A nanobody against arsenate reductase, change by change

The starting design is a nanobody that rests its CDR2, CDR3 and part of its framework against a largely helical patch of arsenate reductase from Rhodobacterales.

Target: MVIYGLSTCSECRKAQKALEAEGRDVSFRDIRAEPLSEAELAEFITEFGDRLVDRSTNDYRALSAWQKASEVDAQIAAQPKVMARPVVRDGDRLYLGWDAAVQAALSDAPTR

Starting binder: DVQLVESGGGLVQPGGSLRLSCAASGFTISTNSVGWFRQAPGKEREFIGAILEGYEWAFYAISEKGRFTISRDNSKNTLYLQMNSLRPEDTAVYYCAKLKRDPESGGYYPDYWGQGTLVTVSS

Structure prediction before any mutation:
């Protein structure tokens, strides 16, 4: 499984530690160091839509007016910090964030 | 010594197509962020789209997706804007820009502008 986020993100580290403690084989993708591919961005946008950008952050507020007028992929490409985090890939399935619902869904997965 | 020179503007009929060119000098477009903007009479300058450094594809303003295509030819150090299904409201001066990333905020802003090329869409 893969966690997409930033190495400085506390929710991403929490998710990684919890999944590793359950015996999962977890890869971490820092999207600033290794940007999302066109296919990955399209897939995330299809799954999460407007939720993929966290508009409540100071990083979002710092975007220029023309960047805010851009599509979600352009905003994330311009500033990876505006992507809502973590994105967790488990096989064919994607999850956004690390709330109780996401934690429950990933704990129910039987894969070893 | 950074320069951007747009060309290919002119008069075109509604429904027509036009390809603009932006010849860059003083920097390499393949390792920098470059984009297209336009300014209609009496309006503010408007973002069209860009190729950002580290990416092989273009990103667009929400309003322009599907009609305009940005590409580059690295061997000629040239950025292109292919415009299809042109409408009278596309009449504007079209500008190429080099974008600079602010390392603190991570935002991009235009650092250098070309002189612009006029596109008129009219019968």
């Amino acid at each position: 499984m893969v966690i997409y986020g930033l190495s400085t993100c506390s929710e991403c580290r929490k998710a990684q530690k919890a999944l590793e403690a359950e015996g999962r084989d977890v890869s971490f993708r820092d999207i600033r160091a290794e940007p999302l591919s066109e296919a990955e961005l399209a897939e995330f946008i299809t799954e999460f839509g407007d939720r993929l950008v966290d508009r409540s952050t100071n990083d979002y507020r710092a975007l220029s007016a023309w960047q805010k007028a851009s599509e979600v992929d352009a905003q994330i490409a311009a500033q990876p910090k505006v992507m809502a985090r973590p994105v967790v890939r488990d096989g064919d399935r994607l999850y956004l964030g690390w709330d109780a619902a996401v934690q429950a869904a990933l704990s129910d997965a039987p894969t070893r | 010594d950074v320069q951007l020179v747009e060309s290919g503007g002119g008069l075109v009929q509604p429904g027509g197509s036009l390809r603009l060119s932006c010849a860059a000098s003083g920097f390499t477009i393949s390792t920098n962020s470059v984009g297209w903007f336009r300014q209609a009479p009496g309006k503010e300058r408007e973002f069209i789209g860009a190729i950002l450094e580290g990416y092989e594809w273009a990103f667009y303003a929400i309003s322009e997706k599907g009609r305009f295509t940005i590409s580059r030819d690295n061997s000629k150090n040239t950025l292109y804007l292919q415009m299809n299904s042109l409408r009278p409201e596309d009449t504007a001066v079209y500008y190429c820009a080099k974008l600079k990333r602010d390392p603190e905020s991570g935002g991009y802003y235009p650092d250098y502008w070309g002189q612009g090329t006029l596109v008129t869409v009219s019968s």

All structures and binding outcomes here are computed predictions; none has been measured. Numbering runs sequentially along each chain, without an antibody scheme.

The binder's Phe37, Phe47 and Tyr108 gather around target Trp66, while its Leu52, Tyr55 and Phe59 converge on target Ala77. Binder Tyr60 and Ile62 form backbone hydrogen bonds with target Glu71 and Ala69. Each mutant is made from, and compared with, the current lead, initially this design.

Q: Binder Tyr55 lies against target Pro35 and Ala77. In the model, does Y55W tighten or loosen the complex?

A: It loosens it. No reliable pose emerges, so contacts cannot explain why.

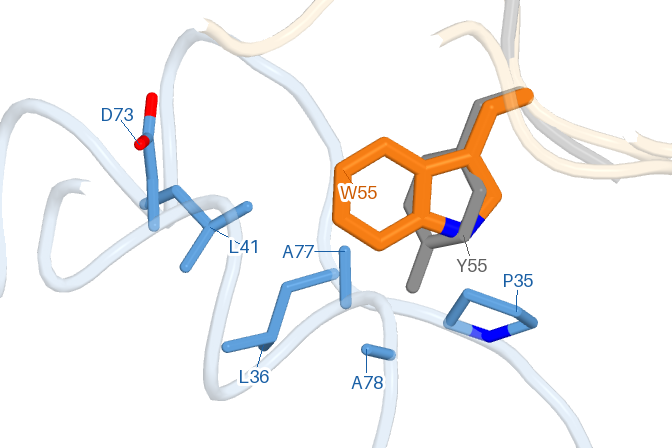
Y55W overlaid on the earlier pose, with the old side chain gray, the new one orange and target residues, including Pro35 and Ala77, blue. The close-ups each come from a single predicted structure, whose polar contacts are dashed; the text goes by what most predictions agree on, which may be fewer bonds.

Q: Binder Leu52 touches target Ala77 and Ala78, and binder Ser105 hydrogen-bonds through its backbone to target Gln79. With L52T and S105I, would the predicted hold be firmer?

A: No, less firm. The placement is uncertain, and neither change can be blamed alone.

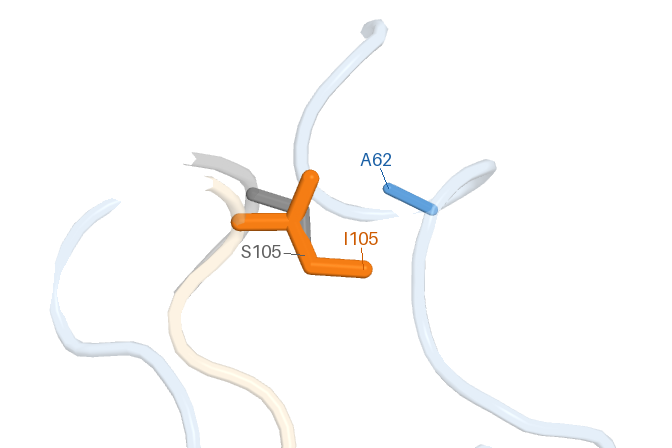
S105I beside target Ala62.

Q: Binder Tyr108 rests on target Trp66 and Ala78. What does Y108M do to predicted binding?

A: It strengthens binding, and this mutant becomes the current lead. Met108 keeps both contacts, adds target Gln67, and makes backbone hydrogen bonds to target Ser64, Trp66 and Gln67. Binder Arg101 gains a hydrogen bond to the target's Ala78 backbone. A flexible, nonpolar chain probably fits here better than a rigid ring.

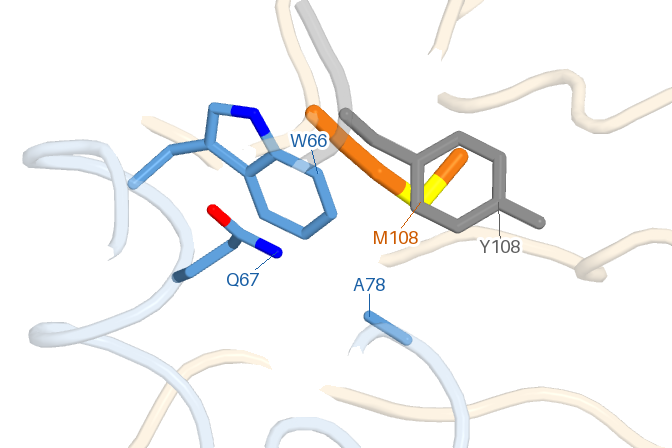
Y108M among target Trp66, Gln67 and Ala78.

Q: Does Y55R, replacing the ring on target Pro35 and Ala77, tighten or loosen the modelled complex?

A: It loosens it greatly. Arg55 hydrogen-bonds to the target's Leu36 backbone, but the ring's packing is gone, and binder Ile62 and Leu99 lose contacts too. One polar bond seemingly cannot replace that packing.

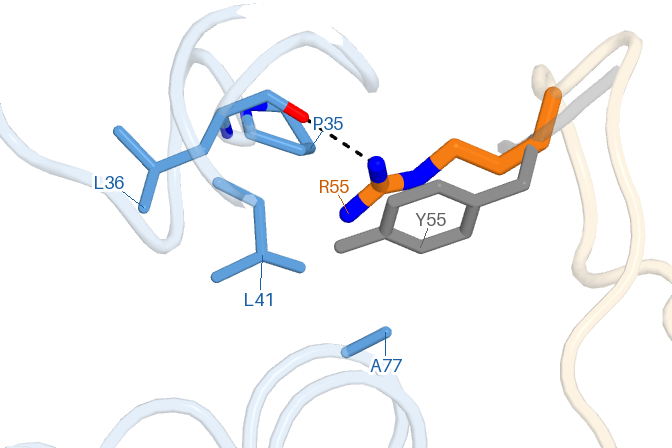
Y55R near target Pro35, Leu36 and Ala77.

Q: Binder Trp57 lies on target Ser37 and Glu38, and binder Tyr55 on target Pro35 and Ala77. Would Y55S with W57R be expected to grip more firmly?

A: No, far less firmly. Both new residues hydrogen-bond to target Glu38, and Arg57 forms a salt bridge with target Asp73. These gains may be outweighed by packing lost at binder positions 52, 55, 62 and 99.

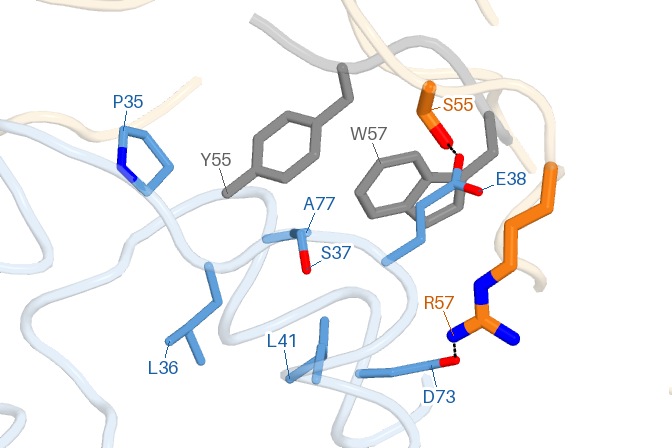
Y55S and W57R with target Glu38, Asp73 and Ala77.

Q: Binder Arg101 bonds to the target's Ala78 backbone, while binder Tyr55 covers target Pro35 and Ala77. What do Y55H and R101F do to computed binding?

A: They weaken it. His55 retains only target Ala77, and Phe101, whose side chain cannot donate a hydrogen bond, just grazes target Ala78. Either loss could matter.

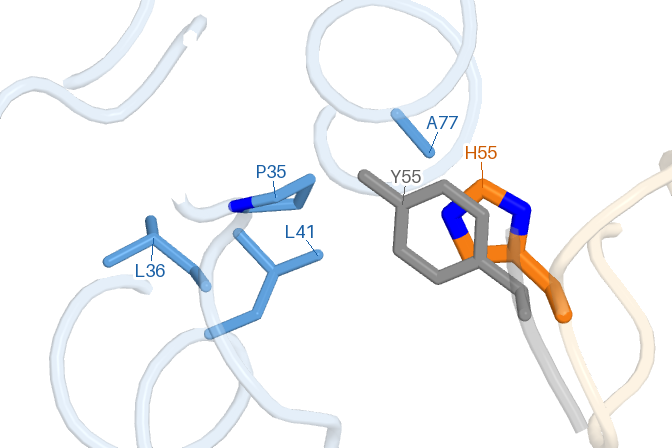
Y55H near target Pro35 and Ala77.

Q: Binder Leu99 touches target Trp66, and binder Tyr55 meets target Pro35 and Ala77. Do Y55V and L99E tighten or loosen the modelled complex?

A: They loosen it sharply, leaving no dependable pose. A charge beside the target's tryptophan may be costly, but there are no contacts to confirm that.

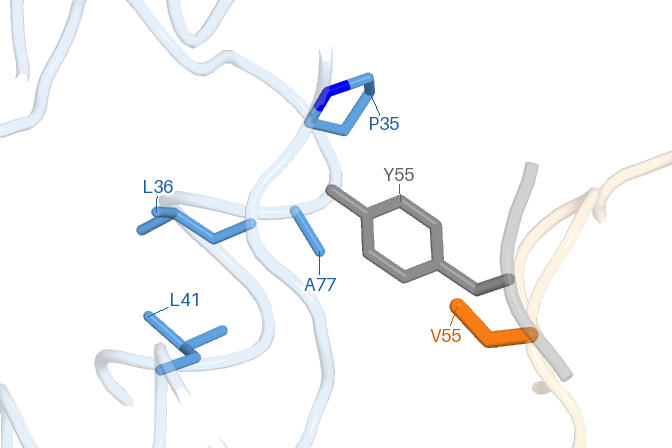
Y55V with target Pro35, Leu41 and Ala77.

Q: Binder Ser105 now only brushes target Ala62 and Gln79. If S105P accompanied Y55V, again replacing the ring on target Pro35 and Ala77, would the predicted hold be firmer?

A: No, less firm. Pro105 settles against target Ala62, but Val55 finds no lasting contact. Valine is probably too short to reach.

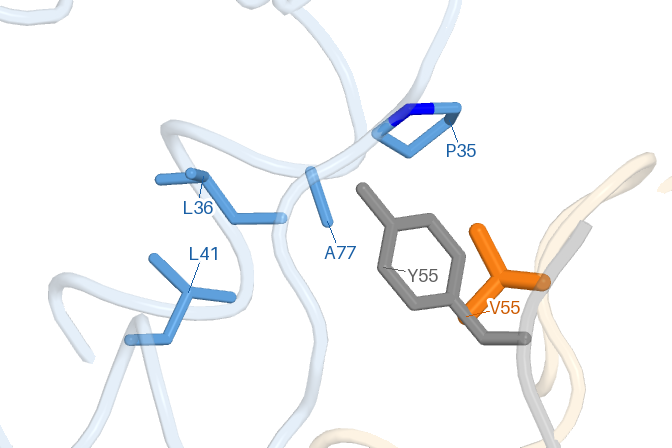
Y55V with target Pro35, Leu36 and Ala77.

Q: Binder Met108 nestles against target Trp66, Gln67 and Ala78. What does M108N do to predicted binding?

A: It weakens binding greatly. Asn108 hydrogen-bonds with target Gln67 and Ala78, but of the three it packs against only Ala78, and binder Arg101 loses its bond. This site appears to value nonpolar contact over new polar bonds.

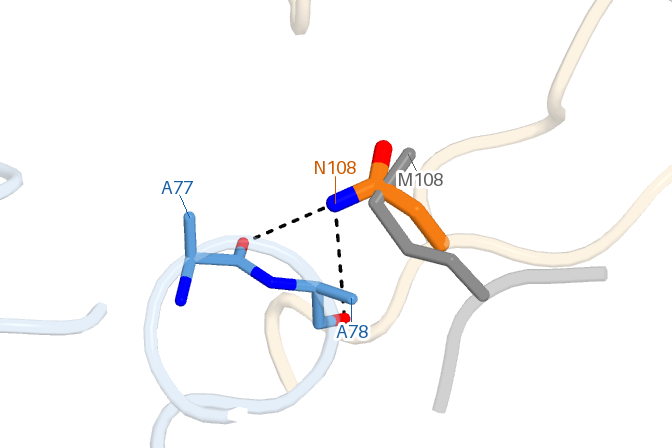
M108N by target Ala77 and Ala78, with the old binder overlaid on the new pose.

Q: Binder Trp57 covers target Ser37 and Glu38, and binder Arg101 bonds to target Ala78. In the model, do W57T and R101I tighten or loosen the complex?

A: They loosen it. Thr57 hydrogen-bonds to target Glu38, but Ile101 has no stable partner. Losing either the broad ring or the arginine's bond could be responsible.

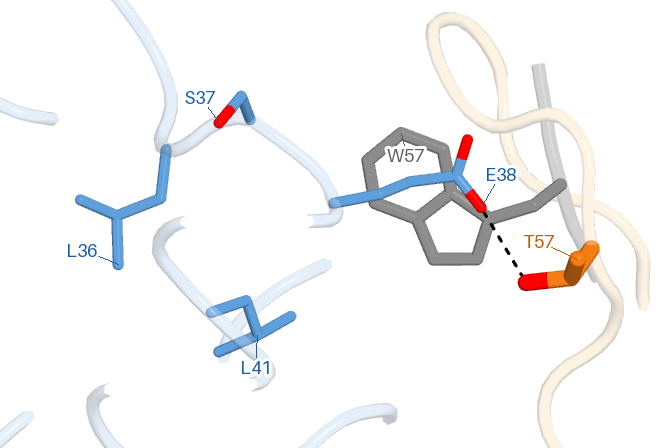
W57T beside target Ser37 and Glu38.

Q: Binder Tyr55 sits on target Pro35 and Ala77, and binder Ser105 skims target Ala62 and Gln79. Would Y55G with S105K be expected to hold more firmly?

A: No, much less firmly. Glycine offers no side chain for packing, but without a trustworthy pose that explanation is tentative.

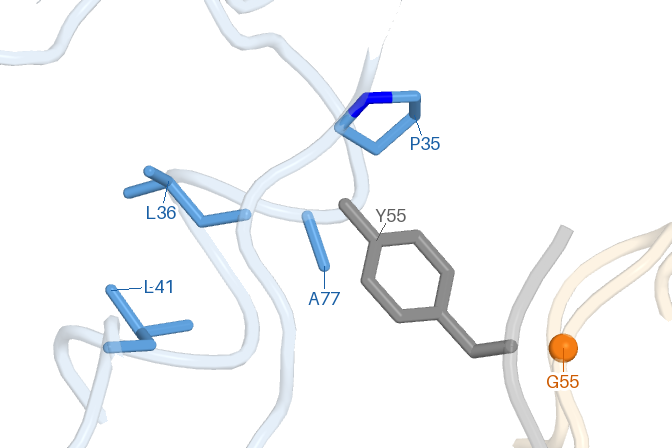
Y55G near target Pro35 and Ala77.

Q: Binder Phe59 spans target Asp73, Ala74 and Ala77, and binder Tyr55 meets target Pro35 and Ala77. What do Y55W and F59H do to computed binding?

A: They weaken it. The binder shifts, with Trp55 touching target Ser37, Glu38, Leu41 and Ala77, while His59 keeps only target Ala74. The larger ring's reach may come at the expense of the surrounding fit.

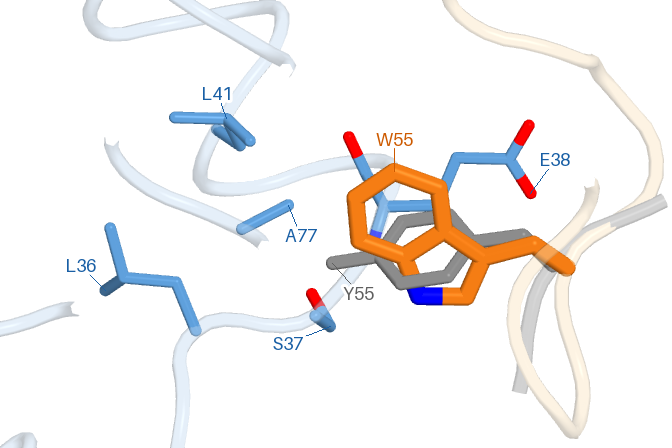
Y55W among target Ser37, Glu38, Leu41 and Ala77, with the old binder overlaid on the new pose.

Q: Binder Arg101 bonds to target Ala78, and binder Gly107 lightly touches target Ala62 and Gln67. Do R101K and G107N tighten or loosen the modelled complex?

A: Neither; it is about the same, and the current lead stays. Lys101 hardly reaches target Ala78, while Asn107 bonds to the target's Ala62 backbone and leans on its Leu63. A loss and a gain may cancel.

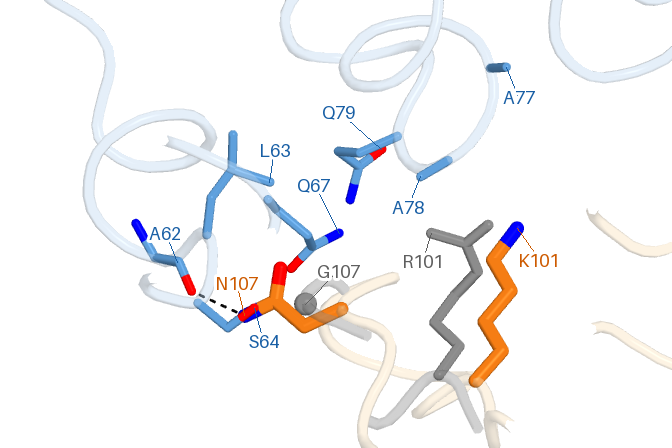
R101K and G107N with target Ala62, Leu63 and Ala78.

Q: Binder Leu52 contacts target Ala77 and Ala78, and binder Gly107 grazes target Ala62 and Gln67. With L52F and G107N, would the predicted hold be firmer?

A: Yes, and this mutant becomes the current lead. Phe52 keeps both alanines and adds target Trp66 and Ala74, while Asn107 hydrogen-bonds to target Ala62 and Gln79. The ring plausibly fills the nonpolar patch better, though neither change is tested alone.

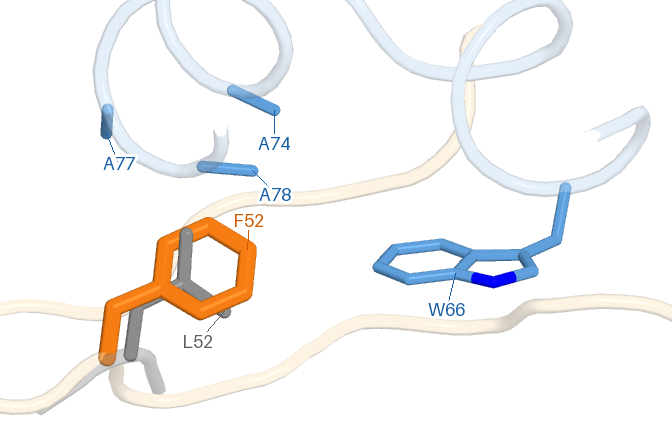
L52F among target Trp66, Ala74, Ala77 and Ala78.

Q: Binder Phe52 and Phe59 share target Ala74 and Ala77. The first also meets target Trp66 and Ala78, the second target Leu41 and Asp73. What do F52E and F59Y do to predicted binding?

A: They weaken it greatly, and no reliable pose remains. Burying a carboxylate against nonpolar residues is a plausible cause, but the added hydroxyl may contribute.

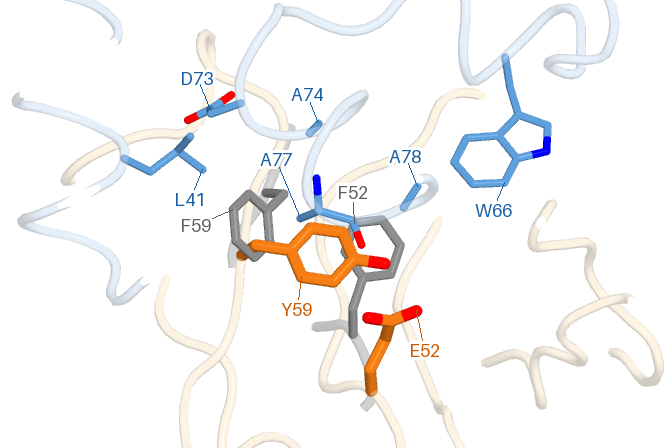
F52E and F59Y with target Leu41, Trp66, Ala74 and Ala77.

Q: Binder Trp57 rests on target Ser37 and Glu38, and binder Gly106 skims target Ala78 and Gln79. Do W57R and G106S tighten or loosen the modelled complex?

A: They tighten it, and both are kept. Arg57 forms a salt bridge with target Asp73, while Ser106 makes only glancing contacts. Binder Tyr55 and Glu56 gain hydrogen bonds to target Leu36 and Glu38, although binder Asn107 loses its earlier ones. The salt bridge may help, but it also forms in the much poorer Y55S and W57R mutant, so its value probably depends on the surrounding residues.

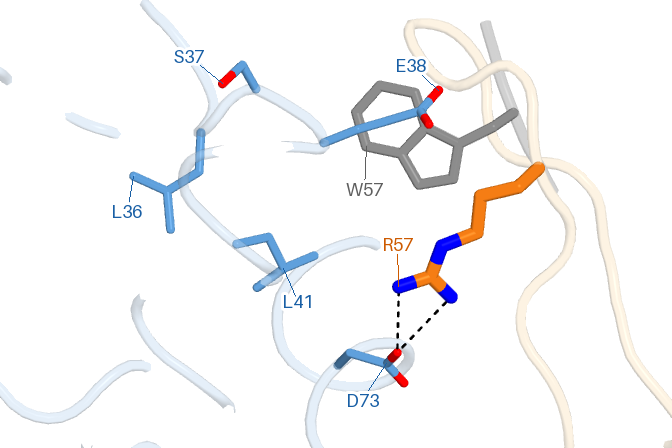
W57R with target Ser37, Glu38 and Asp73.

This last mutant is the best overall, carrying L52F, W57R, G106S, G107N and Y108M. Its interface is confidently modelled, and its predicted binding is far better than the starting design's.

Final binder: DVQLVESGGGLVQPGGSLRLSCAASGFTISTNSVGWFRQAPGKEREFIGAIFEGYERAFYAISEKGRFTISRDNSKNTLYLQMNSLRPEDTAVYYCAKLKRDPESSNMYPDYWGQGTLVTVSS

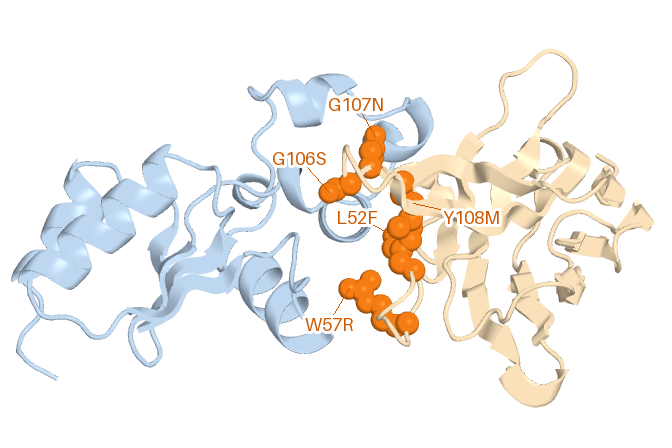
The final complex, with the target pale blue, the binder pale orange and side chains that differ from the start as orange spheres.

For this target, the predictions favor nonpolar cover over its helical Ala74, Ala77 and Ala78, supplied by binder Phe52, Tyr55, Phe59 and a flexible Met108. Single changes support Tyr55 and Met108 most directly. The unvaried framework adds Phe37 and Phe47 against target Trp66, plus backbone bonds to target Ala69 and Glu71.

Around that core, the predictions more tentatively favor long polar side chains: binder Arg57 facing target Asp73, and binder Arg101 reaching the backbone of target Ala77 and Ala78. They argue against replacing binder Tyr55, even with a larger ring, and against a short polar residue at binder position 108. Paired changes also suggest avoiding acids at binder positions 52 and 99.